Editing an antibody Fv against a nuclear transport factor 2 family protein

The target was a nuclear transport factor 2 family protein from a Deltaproteobacteria bacterium.

Target sequence: MSDTSGALAADREFFKALTDGNGDALNRLLADDFILIDVMRGMEVAKTALVELVGSGQLKFESITPADVHERRYGPTAIVSGRTTMRMRFEQTSVTVQSRYVHIYIEDHGSWRMVSAQGTQIAEG

Starting Fv, with its heavy (H:) and light (L:) chains each numbered sequentially: VH: EVQLVQSGGDLVQPGGSLRLSCAVSGFSLRTIQMTWVRQAPGRGLEWVSLIGPDGRTYYADSVKGRFTISRDNSKNTLYLQMNSLRVEDTAVYYCARDSFIIFFRPGLDYWGQGTLVTVSS VL: DIQMTQSPSALSASVGDRVTITCQASQDVGSFLNWYQQKPGKAPKLLIYDSSNRETGVPSRFSGGGSGTDFTFTISSLQPEDIATYYCHQDYGLISTFGQGTKVELK

Backbone model:
Amino acid sequence: MSDTSGALAADREFFKALTDGNGDALNRLLADDFILIDVMRGMEVAKTALVELVGSGQLKFESITPADVHERRYGPTAIVSGRTTMRMRFEQTSVTVQSRYVHIYIEDHGSWRMVSAQGTQIAEG
Amino acid sequence: EVQLVQSGGDLVQPGGSLRLSCAVSGFSLRTIQMTWVRQAPGRGLEWVSLIGPDGRTYYADSVKGRFTISRDNSKNTLYLQMNSLRVEDTAVYYCARDSFIIFFRPGLDYWGQGTLVTVSS
Amino acid sequence: DIQMTQSPSALSASVGDRVTITCQASQDVGSFLNWYQQKPGKAPKLLIYDSSNRETGVPSRFSGGGSGTDFTFTISSLQPEDIATYYCHQDYGLISTFGQGTKVELK
């Protein structure tokens, strides 16, 4: 019960939206000014680009395995940190990425919305 | 089938302007990073400019302030506006799909056919 | 900018020969290094990405390797259709750069 409405629950819903290819869920979870900093090249990716990429099926997440997840809370702001192993496919190219990540959430009208995401690629182990 | 069809090459005088077009099919420009690369006659490849899916743009120092990359998502067309052209801008210009998005780095996997820009008095 | 230096700038080889081209980056680019083939009058074609991965449809005689600053590209058995100029390309940074190219000709 306690996690169904907090930032940790929103973070689980975010990963589920990615693996389901659910652009509508992703659109609800992300703030309008959301920015993701790309783990591979460090480029900024806006909400509209991420939602379309995932929702169209152009980028498919075959699995996402989060680990070592924890939350730090500062009033209406929550910072979620963790580690992932992600299997992804774009057209015929598949890749597995391991990363450490930070997701920043703001409480907005009783819901938590992600405003910022950044990952750092790590080696296995 | 992914295709990049280029147009807009011409002979222009120094100081002039020209807009190159790259019409794409088989994917949406809205979600893909795109790049312009040029090749002066008899010379190697030179990266020129990049536009990401969020519309952020980046430029080589040699063209910064003079060239503007843009796109029209409704027409699925990439543009390169070239102003204050110089003789050294003479080259074949290629648009290319930079499939490097978020988590993938597969290089420039599709290229347009190239269009010649000649800057000469 | 990260400078990419290819060696040699040109080479001649016979059909069946092993061809090796090297590429050196002015700073560590990890594995973010690609190889392109350009035949006369045509646009470049991606052969190898991320240092060592062959693009779909690229013959197995083409291979790449290396990381950091030193990279190699190899054609294990040169064929007549491999006559082209080959370019390395780093995409580690926001501003990417190409090597100057290596022209491969038949003896």
């Amino acid at each position: 019960m306690s996690d169904t409405s907090g930032a940790l629950a929103a973070d689980r819903e975010f990963f589920k939206a990615l693996t389901d290819g659910n652009g509508d869920a992703l659109n609800r979870l992300l703030a309008d000014d959301f920015i993701l900093i790309d783990v591979m090249r460090g480029m900024e990716v806006a909400k509209t680009a991420l939602v379309e990429l995932v929702g169209s099926g152009q980028l498919k997440f075959e699995s996402i395995t989060p680990a070592d997840v924890h939350e730090r809370r500062y009033g209406p702001t929550a910072i979620v940190s963790g580690r992932t192993t992600m299997r992804m496919r774009f057209e015929q190219t598949s890749v597995t990425v391991q990363s450490r990540y930070v997701h920043i959430y703001i409480e907005d009208h009783g819901s938590w919305r992600m405003v910022s995401a950044q990952g750092t690629q790590i080696a296995e182990g | 089938e992914v295709q990049l069809v280029q147009s807009g090459g011409d002979l222009v005088q120094p100081g002039g302007s020209l807009r190159l077009s790259c019409a794409v099919s088989g994917f949406s420009l809205r979600t893909i990073q795109m790049t312009w690369v040029r090749q002066a006659p008899g010379r190697g490849l030179e990266w020129v400019s990049l536009i990401g899916p969020d519309g952020r743009t980046y430029y080589a120092d040699s063209v910064k302030g003079r060239f503007t990359i843009s796109r029209d998502n409704s027409k699925n067309t990439l543009y390169l506006q070239m102003n204050s052209l110089r003789v050294e801008d003479t080259a074949v210009y290629y648009c290319a799909r930079d499939s490097f998005i978020i988590f993938f780095r597969p290089g420039l996997d599709y290229w347009g056919q190239g269009t010649l820009v000649t800057v000469s008095s | 900018d990260i400078q990419m230096t290819q060696s040699p700038s040109a080479l001649s080889a016979s059909v069946g020969d092993r061809v090796t081209i090297t590429c050196q980056a002015s700073q560590d680019v990890g594995s973010f290094l690609n190889w392109y083939q350009q035949k006369p009058g045509k646009a470049p074609k991606l052969l190898i990405y991320d240092s060592s991965n062959r693009e779909t449809g690229v013959p197995s005689r083409f291979s790449g390797g290396g990381s950091g600053t030193d990279f190699t590209f190899t054609i294990s058995s040169l064929q007549p259709e491999d006559i082209a100029t080959y370019y390395c390309h780093q995409d580690y940074g926001l501003i990417s750069t190409f090597g100057q190219g290596t022209k491969v000709e038949l003896k």

All structures and outcomes described here were predicted by a structural model and, though plausible, have not been verified by measurement.

The first design combined H:D54F in CDR-H2 with H:I102K in CDR-H3, and it ranked lower than the starting Fv, the initial baseline. H:D54 had sat near the like charge of target E44, while H:I102 had rested against target L36. The edited Fv could not be placed reliably on the target, so its contacts could not explain the loss. Both edits were dropped.

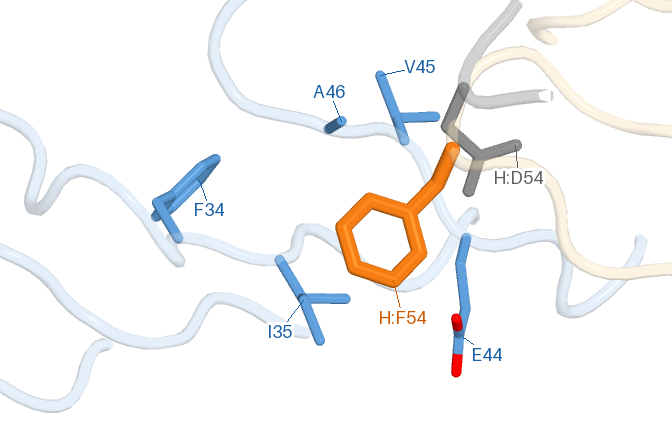
H:D54F near target I35, E44 and V45, with the old side chain in gray, the new one in orange and target residues in blue. The close-ups each come from a single predicted structure, whose polar contacts are dashed; the text goes by what most predictions agree on, which may be fewer bonds.

H:L50F, in CDR-H2, was predicted to be neutral. Leucine and phenylalanine both lay against target M43, suggesting that the larger ring added little there. The baseline kept its leucine.

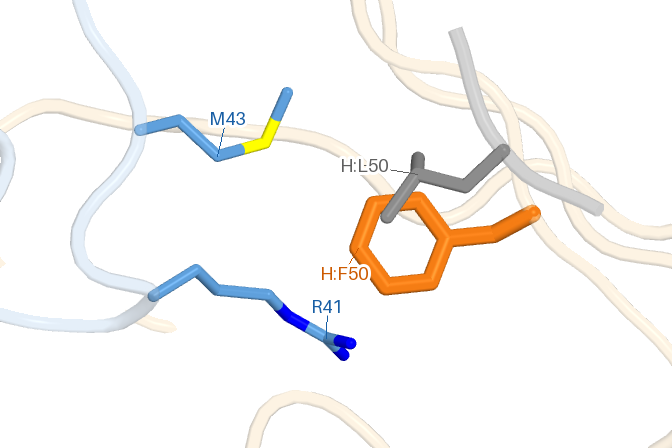
H:L50F beside target R41 and M43.

Pairing H:S28F in CDR-H1 with H:F103M in CDR-H3 left predicted affinity about the same. H:S28 had only grazed target E52, whereas the new ring met target S56. At H:103, methionine exchanged contact with target M86 for V39, M88 and V97, and elsewhere H:Y58 left target M43. Gains and losses may have cancelled, and neither edit was kept.

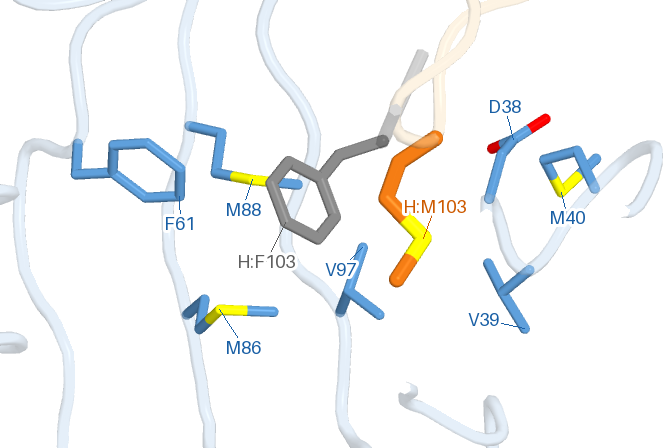
H:F103M among target V39, M86, M88 and V97.

With H:R97V and H:I102V, both in CDR-H3, the modelled interface deteriorated. H:R97 had formed a salt bridge with target E91 and leaned on F90. Valine cannot supply that charge, and at H:102 it offered less side chain to reach target L36. Either could have mattered, but no dependable binding arrangement emerged to show which. The baseline stood.

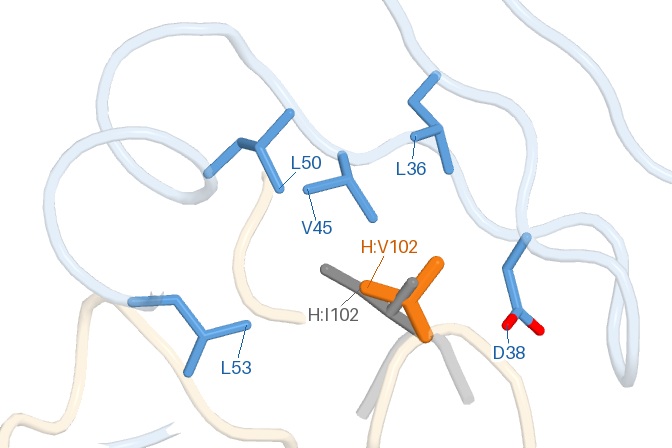
H:I102V near target L36, D38 and L53.

The CDR-H3 edits H:I102L and H:F103Y together gave higher predicted affinity. Leucine retained target L36 and also reached M88. Tyrosine retained target M86 and added V39, M88, V97 and Q121. The loop appeared to fit this largely hydrophobic patch more fully, although H:Y58 lost target M43 and H:R105 moved away from the similarly charged target R41. Neither edit could be credited alone, and both entered the baseline.

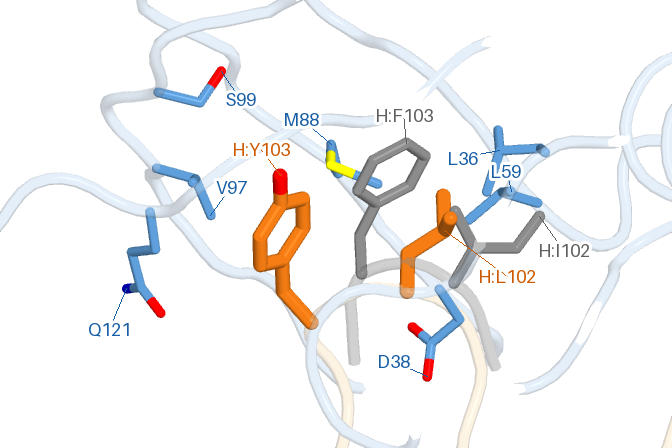
H:I102L and H:F103Y with target L36, M88, V97 and Q121.

In the same loop, H:Y103D with H:F104L was predicted to be deleterious. Of tyrosine's partners, aspartate held only target V97. Leucine at H:104 preserved target M88, F90 and V95 but gave up R89, T93 and S94. Shrinking both rings and bringing a charge into nonpolar surroundings probably outweighed small gains nearby, such as H:L102 reaching target L59. The aromatic residues stayed.

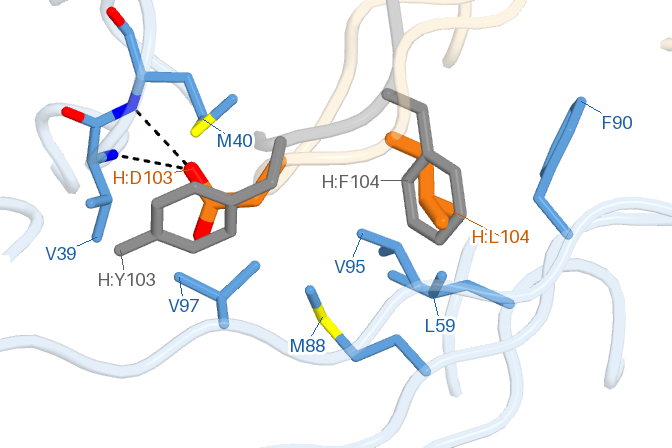
H:Y103D and H:F104L with target M88, F90, V95 and V97.

H:R30F, in CDR-H1, improved the modelled interface. Arginine had lain against target E52 and formed a salt bridge with it. Phenylalanine still touched E52 and also covered T48 and A49 on the same target helix. Broader packing seemed to be worth more than the charge pair, perhaps because water weakens exposed salt bridges. This design became the baseline.

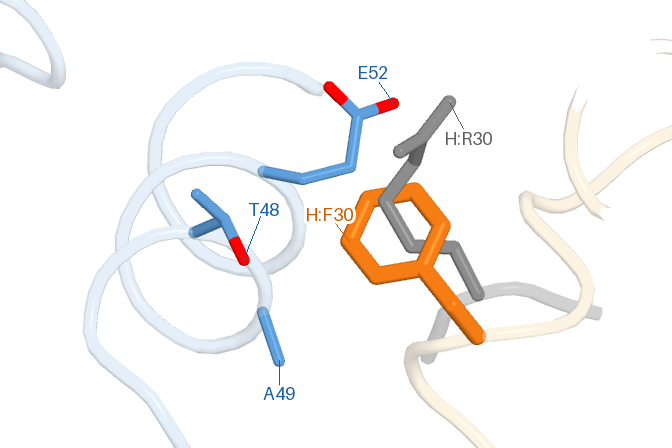
H:R30F beside target T48, A49 and E52.

H:Y110F, at the end of CDR-H3, made no appreciable difference to the ranking. Either ring only skimmed target E91, so the hydroxyl probably had little to do at the interface. The edit was set aside.

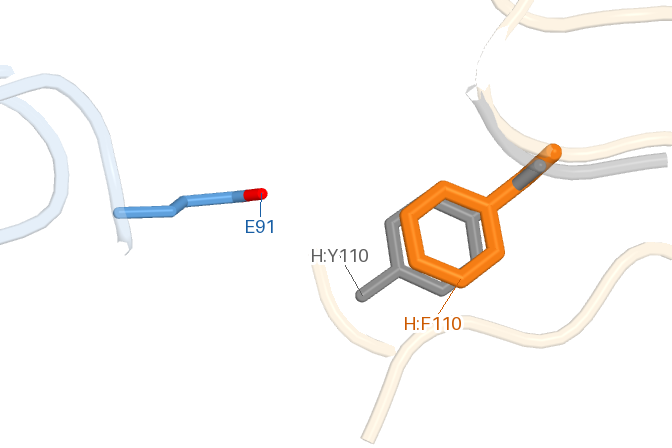
H:Y110F near target E91.

The CDR-H3 edit H:P106I was predicted to be beneficial. Proline had made no consistent contact with the target, whereas isoleucine settled against target T93. That added packing may explain the gain, though removing proline's backbone constraint could also have let the loop adjust. H:L102 lost target M88 in the process. The edit was carried forward.

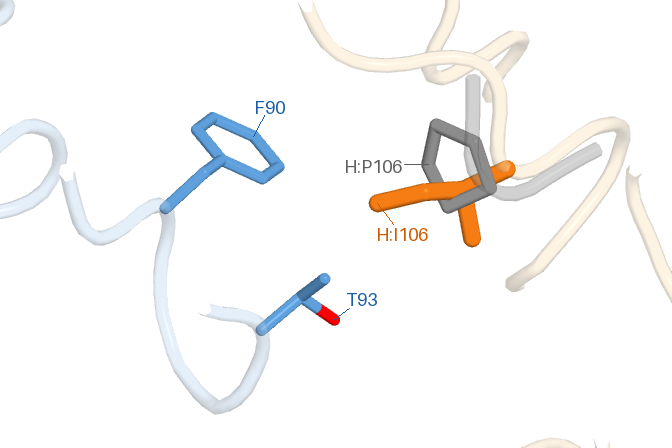
H:P106I with target F90 and T93.

A design carrying H:G52L in CDR-H2 ranked level with the baseline. Leucine turned glycine's marginal approach to target M43 into a proper contact, and H:P53 joined it there. However, H:Q33 lost target M43 and H:Y103 lost target M86, so the packing seemed merely redistributed. Glycine was retained.

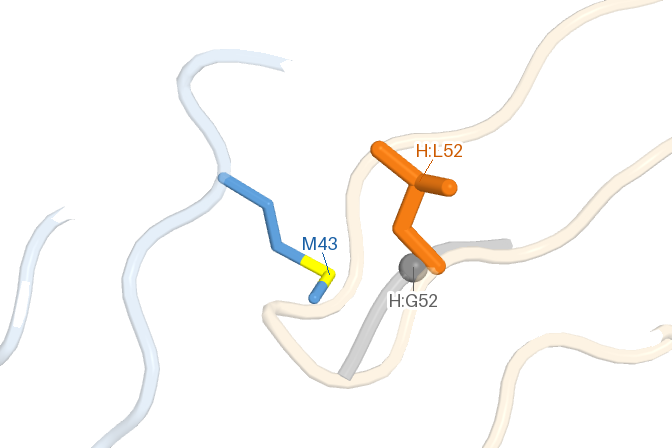
H:G52L beside target M43.

In CDR-L3, L:G93Q was predicted to be neutral. Despite its length and hydrogen-bonding groups, glutamine only brushed target R41, just as glycine had. The baseline did not change.

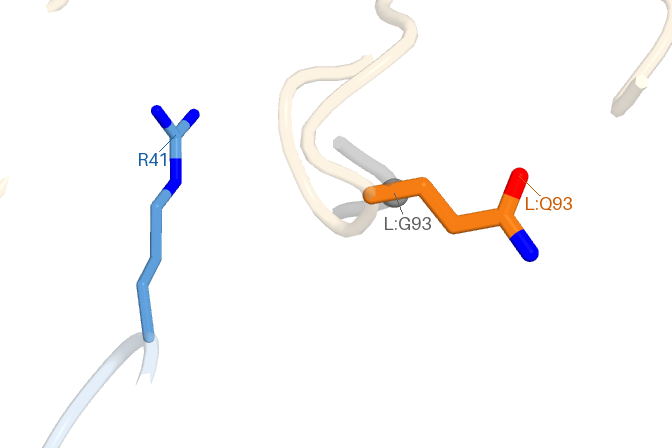
L:G93Q near target R41.

Predicted affinity was lower with H:Y103M. Methionine kept target M88 and V97 but lost V39, M86 and Q121, suggesting that a slender, flexible chain covered this patch less well than tyrosine. Its earlier neutral showing had been against phenylalanine, in a different baseline and alongside another edit. Tyrosine stayed.

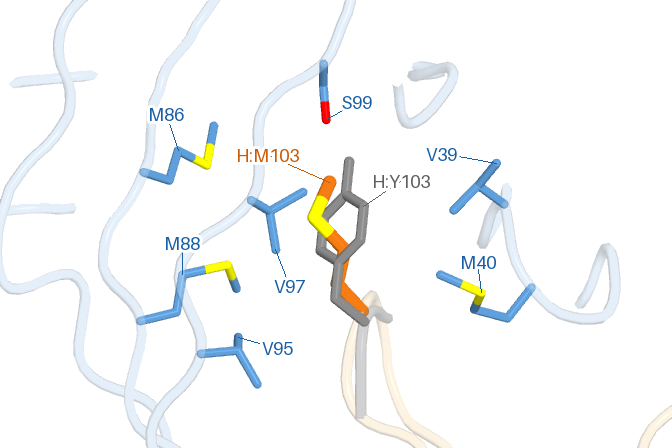
H:Y103M among target V39, M86, M88 and V97.

H:D54T, in CDR-H2, ranked lower. In this baseline, aspartate lay against target E44 and hydrogen-bonded to its backbone. Threonine touched target E44, V45 and A46 but lacked that bond. The specific polar interaction apparently mattered more than wider contact, even for an aspartate that had initially looked awkward beside a glutamate. The edit was discarded.

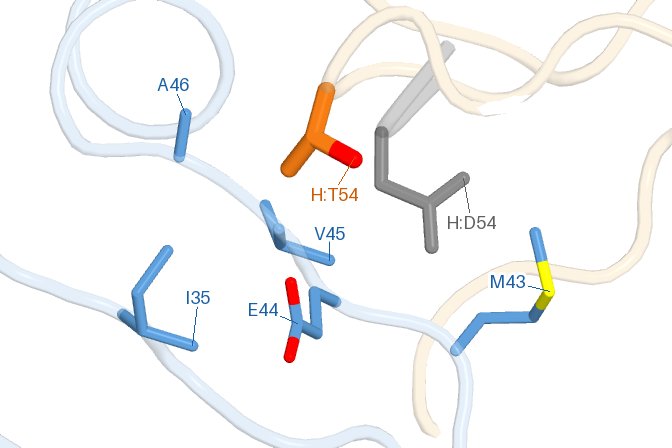
H:D54T alongside target E44, V45 and A46.

When H:F30N was combined with H:L102I, the modelled interface deteriorated. Asparagine scarcely reached target A49 and E52 and lost T48, while H:S28 also slipped away from target E52. Isoleucine at H:102 preserved a backbone hydrogen bond to target D38 but no longer rested on L36. Reduced packing at either site could have been responsible, and neither edit was adopted.

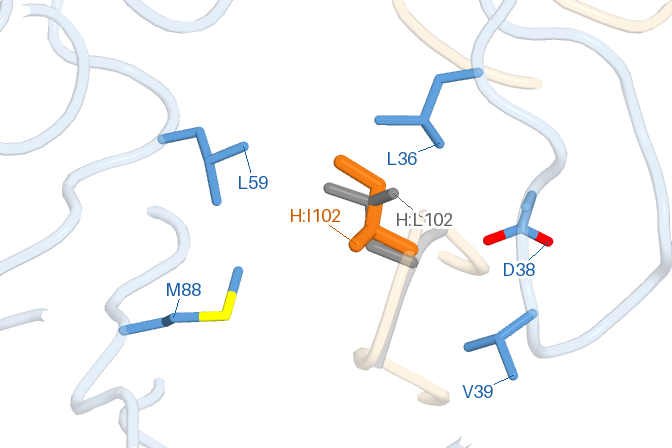
H:L102I with target L36, D38 and M88.

The CDR-H1 pair H:S28K and H:Q33S ranked higher. Lysine stayed against target E52 but lost serine's hydrogen bond, and no salt bridge was seen despite the complementary charges. At H:33, serine largely withdrew from target M43. Elsewhere, H:Y103 gained a hydrogen bond to target S99, and L:D91 lost a backbone hydrogen bond to target R41. These contacts did not clearly explain the gain or assign it to one edit. Both joined the baseline.

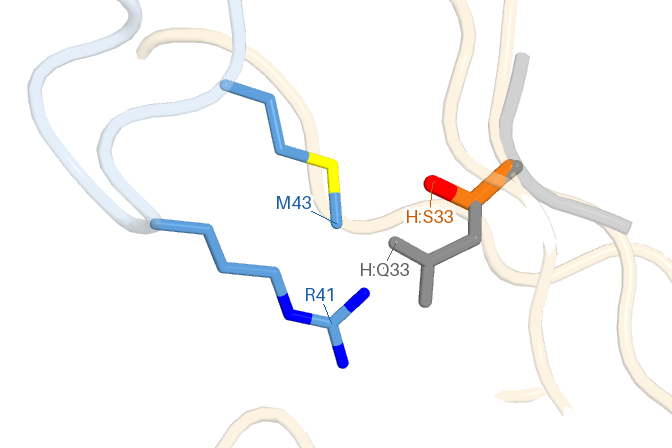
H:Q33S near target R41 and M43.

H:Y103F with H:Y110H left predicted affinity essentially unchanged. Phenylalanine kept target M86, M88, V97 and Q121, losing V39 and the hydrogen bond to S99. Histidine remained at the fringe of target E91, while L:F32 picked up target M40 and L:L94 picked up target M43. The ring at H:103 thus seemed more important than its hydroxyl, although the other changes could have masked a cost. Neither edit was kept.

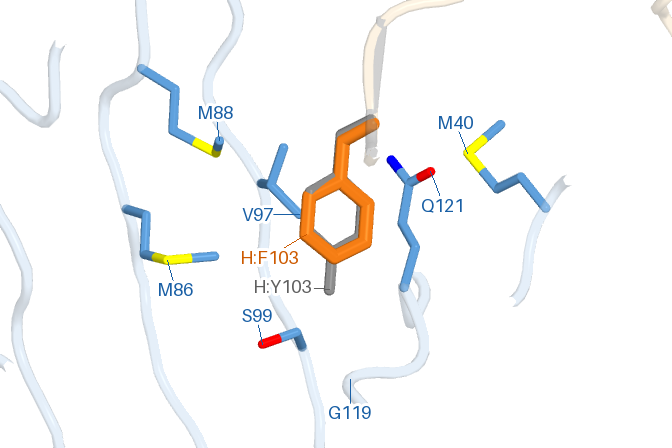
H:Y103F among target M86, M88, V97, S99 and Q121.

The best design overall carried H:S28K, H:R30F, H:Q33S, H:I102L, H:F103Y and H:P106I, with the light chain unaltered. It ranked far higher than the starting Fv, and its interface was predicted with confidence.

Final sequence: VH: EVQLVQSGGDLVQPGGSLRLSCAVSGFKLFTISMTWVRQAPGRGLEWVSLIGPDGRTYYADSVKGRFTISRDNSKNTLYLQMNSLRVEDTAVYYCARDSFILYFRIGLDYWGQGTLVTVSS VL: DIQMTQSPSALSASVGDRVTITCQASQDVGSFLNWYQQKPGKAPKLLIYDSSNRETGVPSRFSGGGSGTDFTFTISSLQPEDIATYYCHQDYGLISTFGQGTKVELK

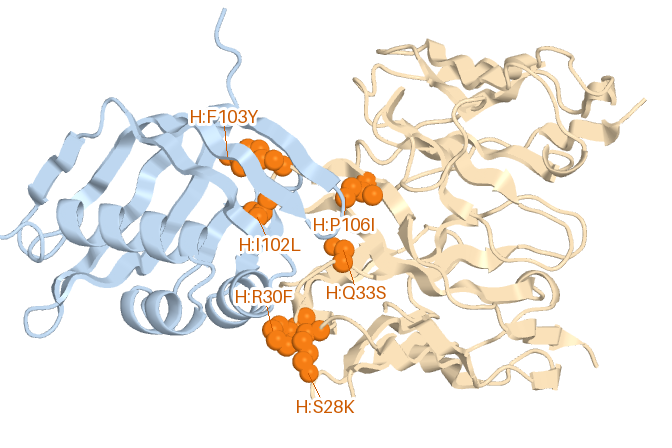
The whole final complex, with the target in pale blue, the binder in pale orange and side chains that differ from the start as orange spheres.

Against this target, the predictions favored a binder led by a hydrophobic CDR-H3. They preferred an aromatic ring at H:103, tyrosine or possibly phenylalanine, facing target M86, M88, V97 and Q121, and isoleucine at H:106 against target T93. Leucine at H:102 against target L36 and phenylalanine at H:104 across target M88, F90 and V95 completed this surface, although those positions were only edited in pairs. Beyond that loop, the predictions favored an aromatic H:30 on the target helix bearing T48, A49 and E52, and an aspartate at H:54 that could hydrogen-bond to the backbone of target E44. H:K28 and H:S33 were supported only as a combination.

Salt bridges from H:R56, H:R97 and H:D98 to target E44, E91 and R41, respectively, accompanied this packing, but none was tested alone. Added bulk at H:50, H:52 or L:93 and ring swaps at H:110 brought no predicted benefit. The designs to avoid, by these predictions, were those that put a charge at H:102 or H:103, traded the rings of H:F30, H:Y103 or H:F104 for smaller nonaromatic side chains, or gave up H:D54 or H:R97.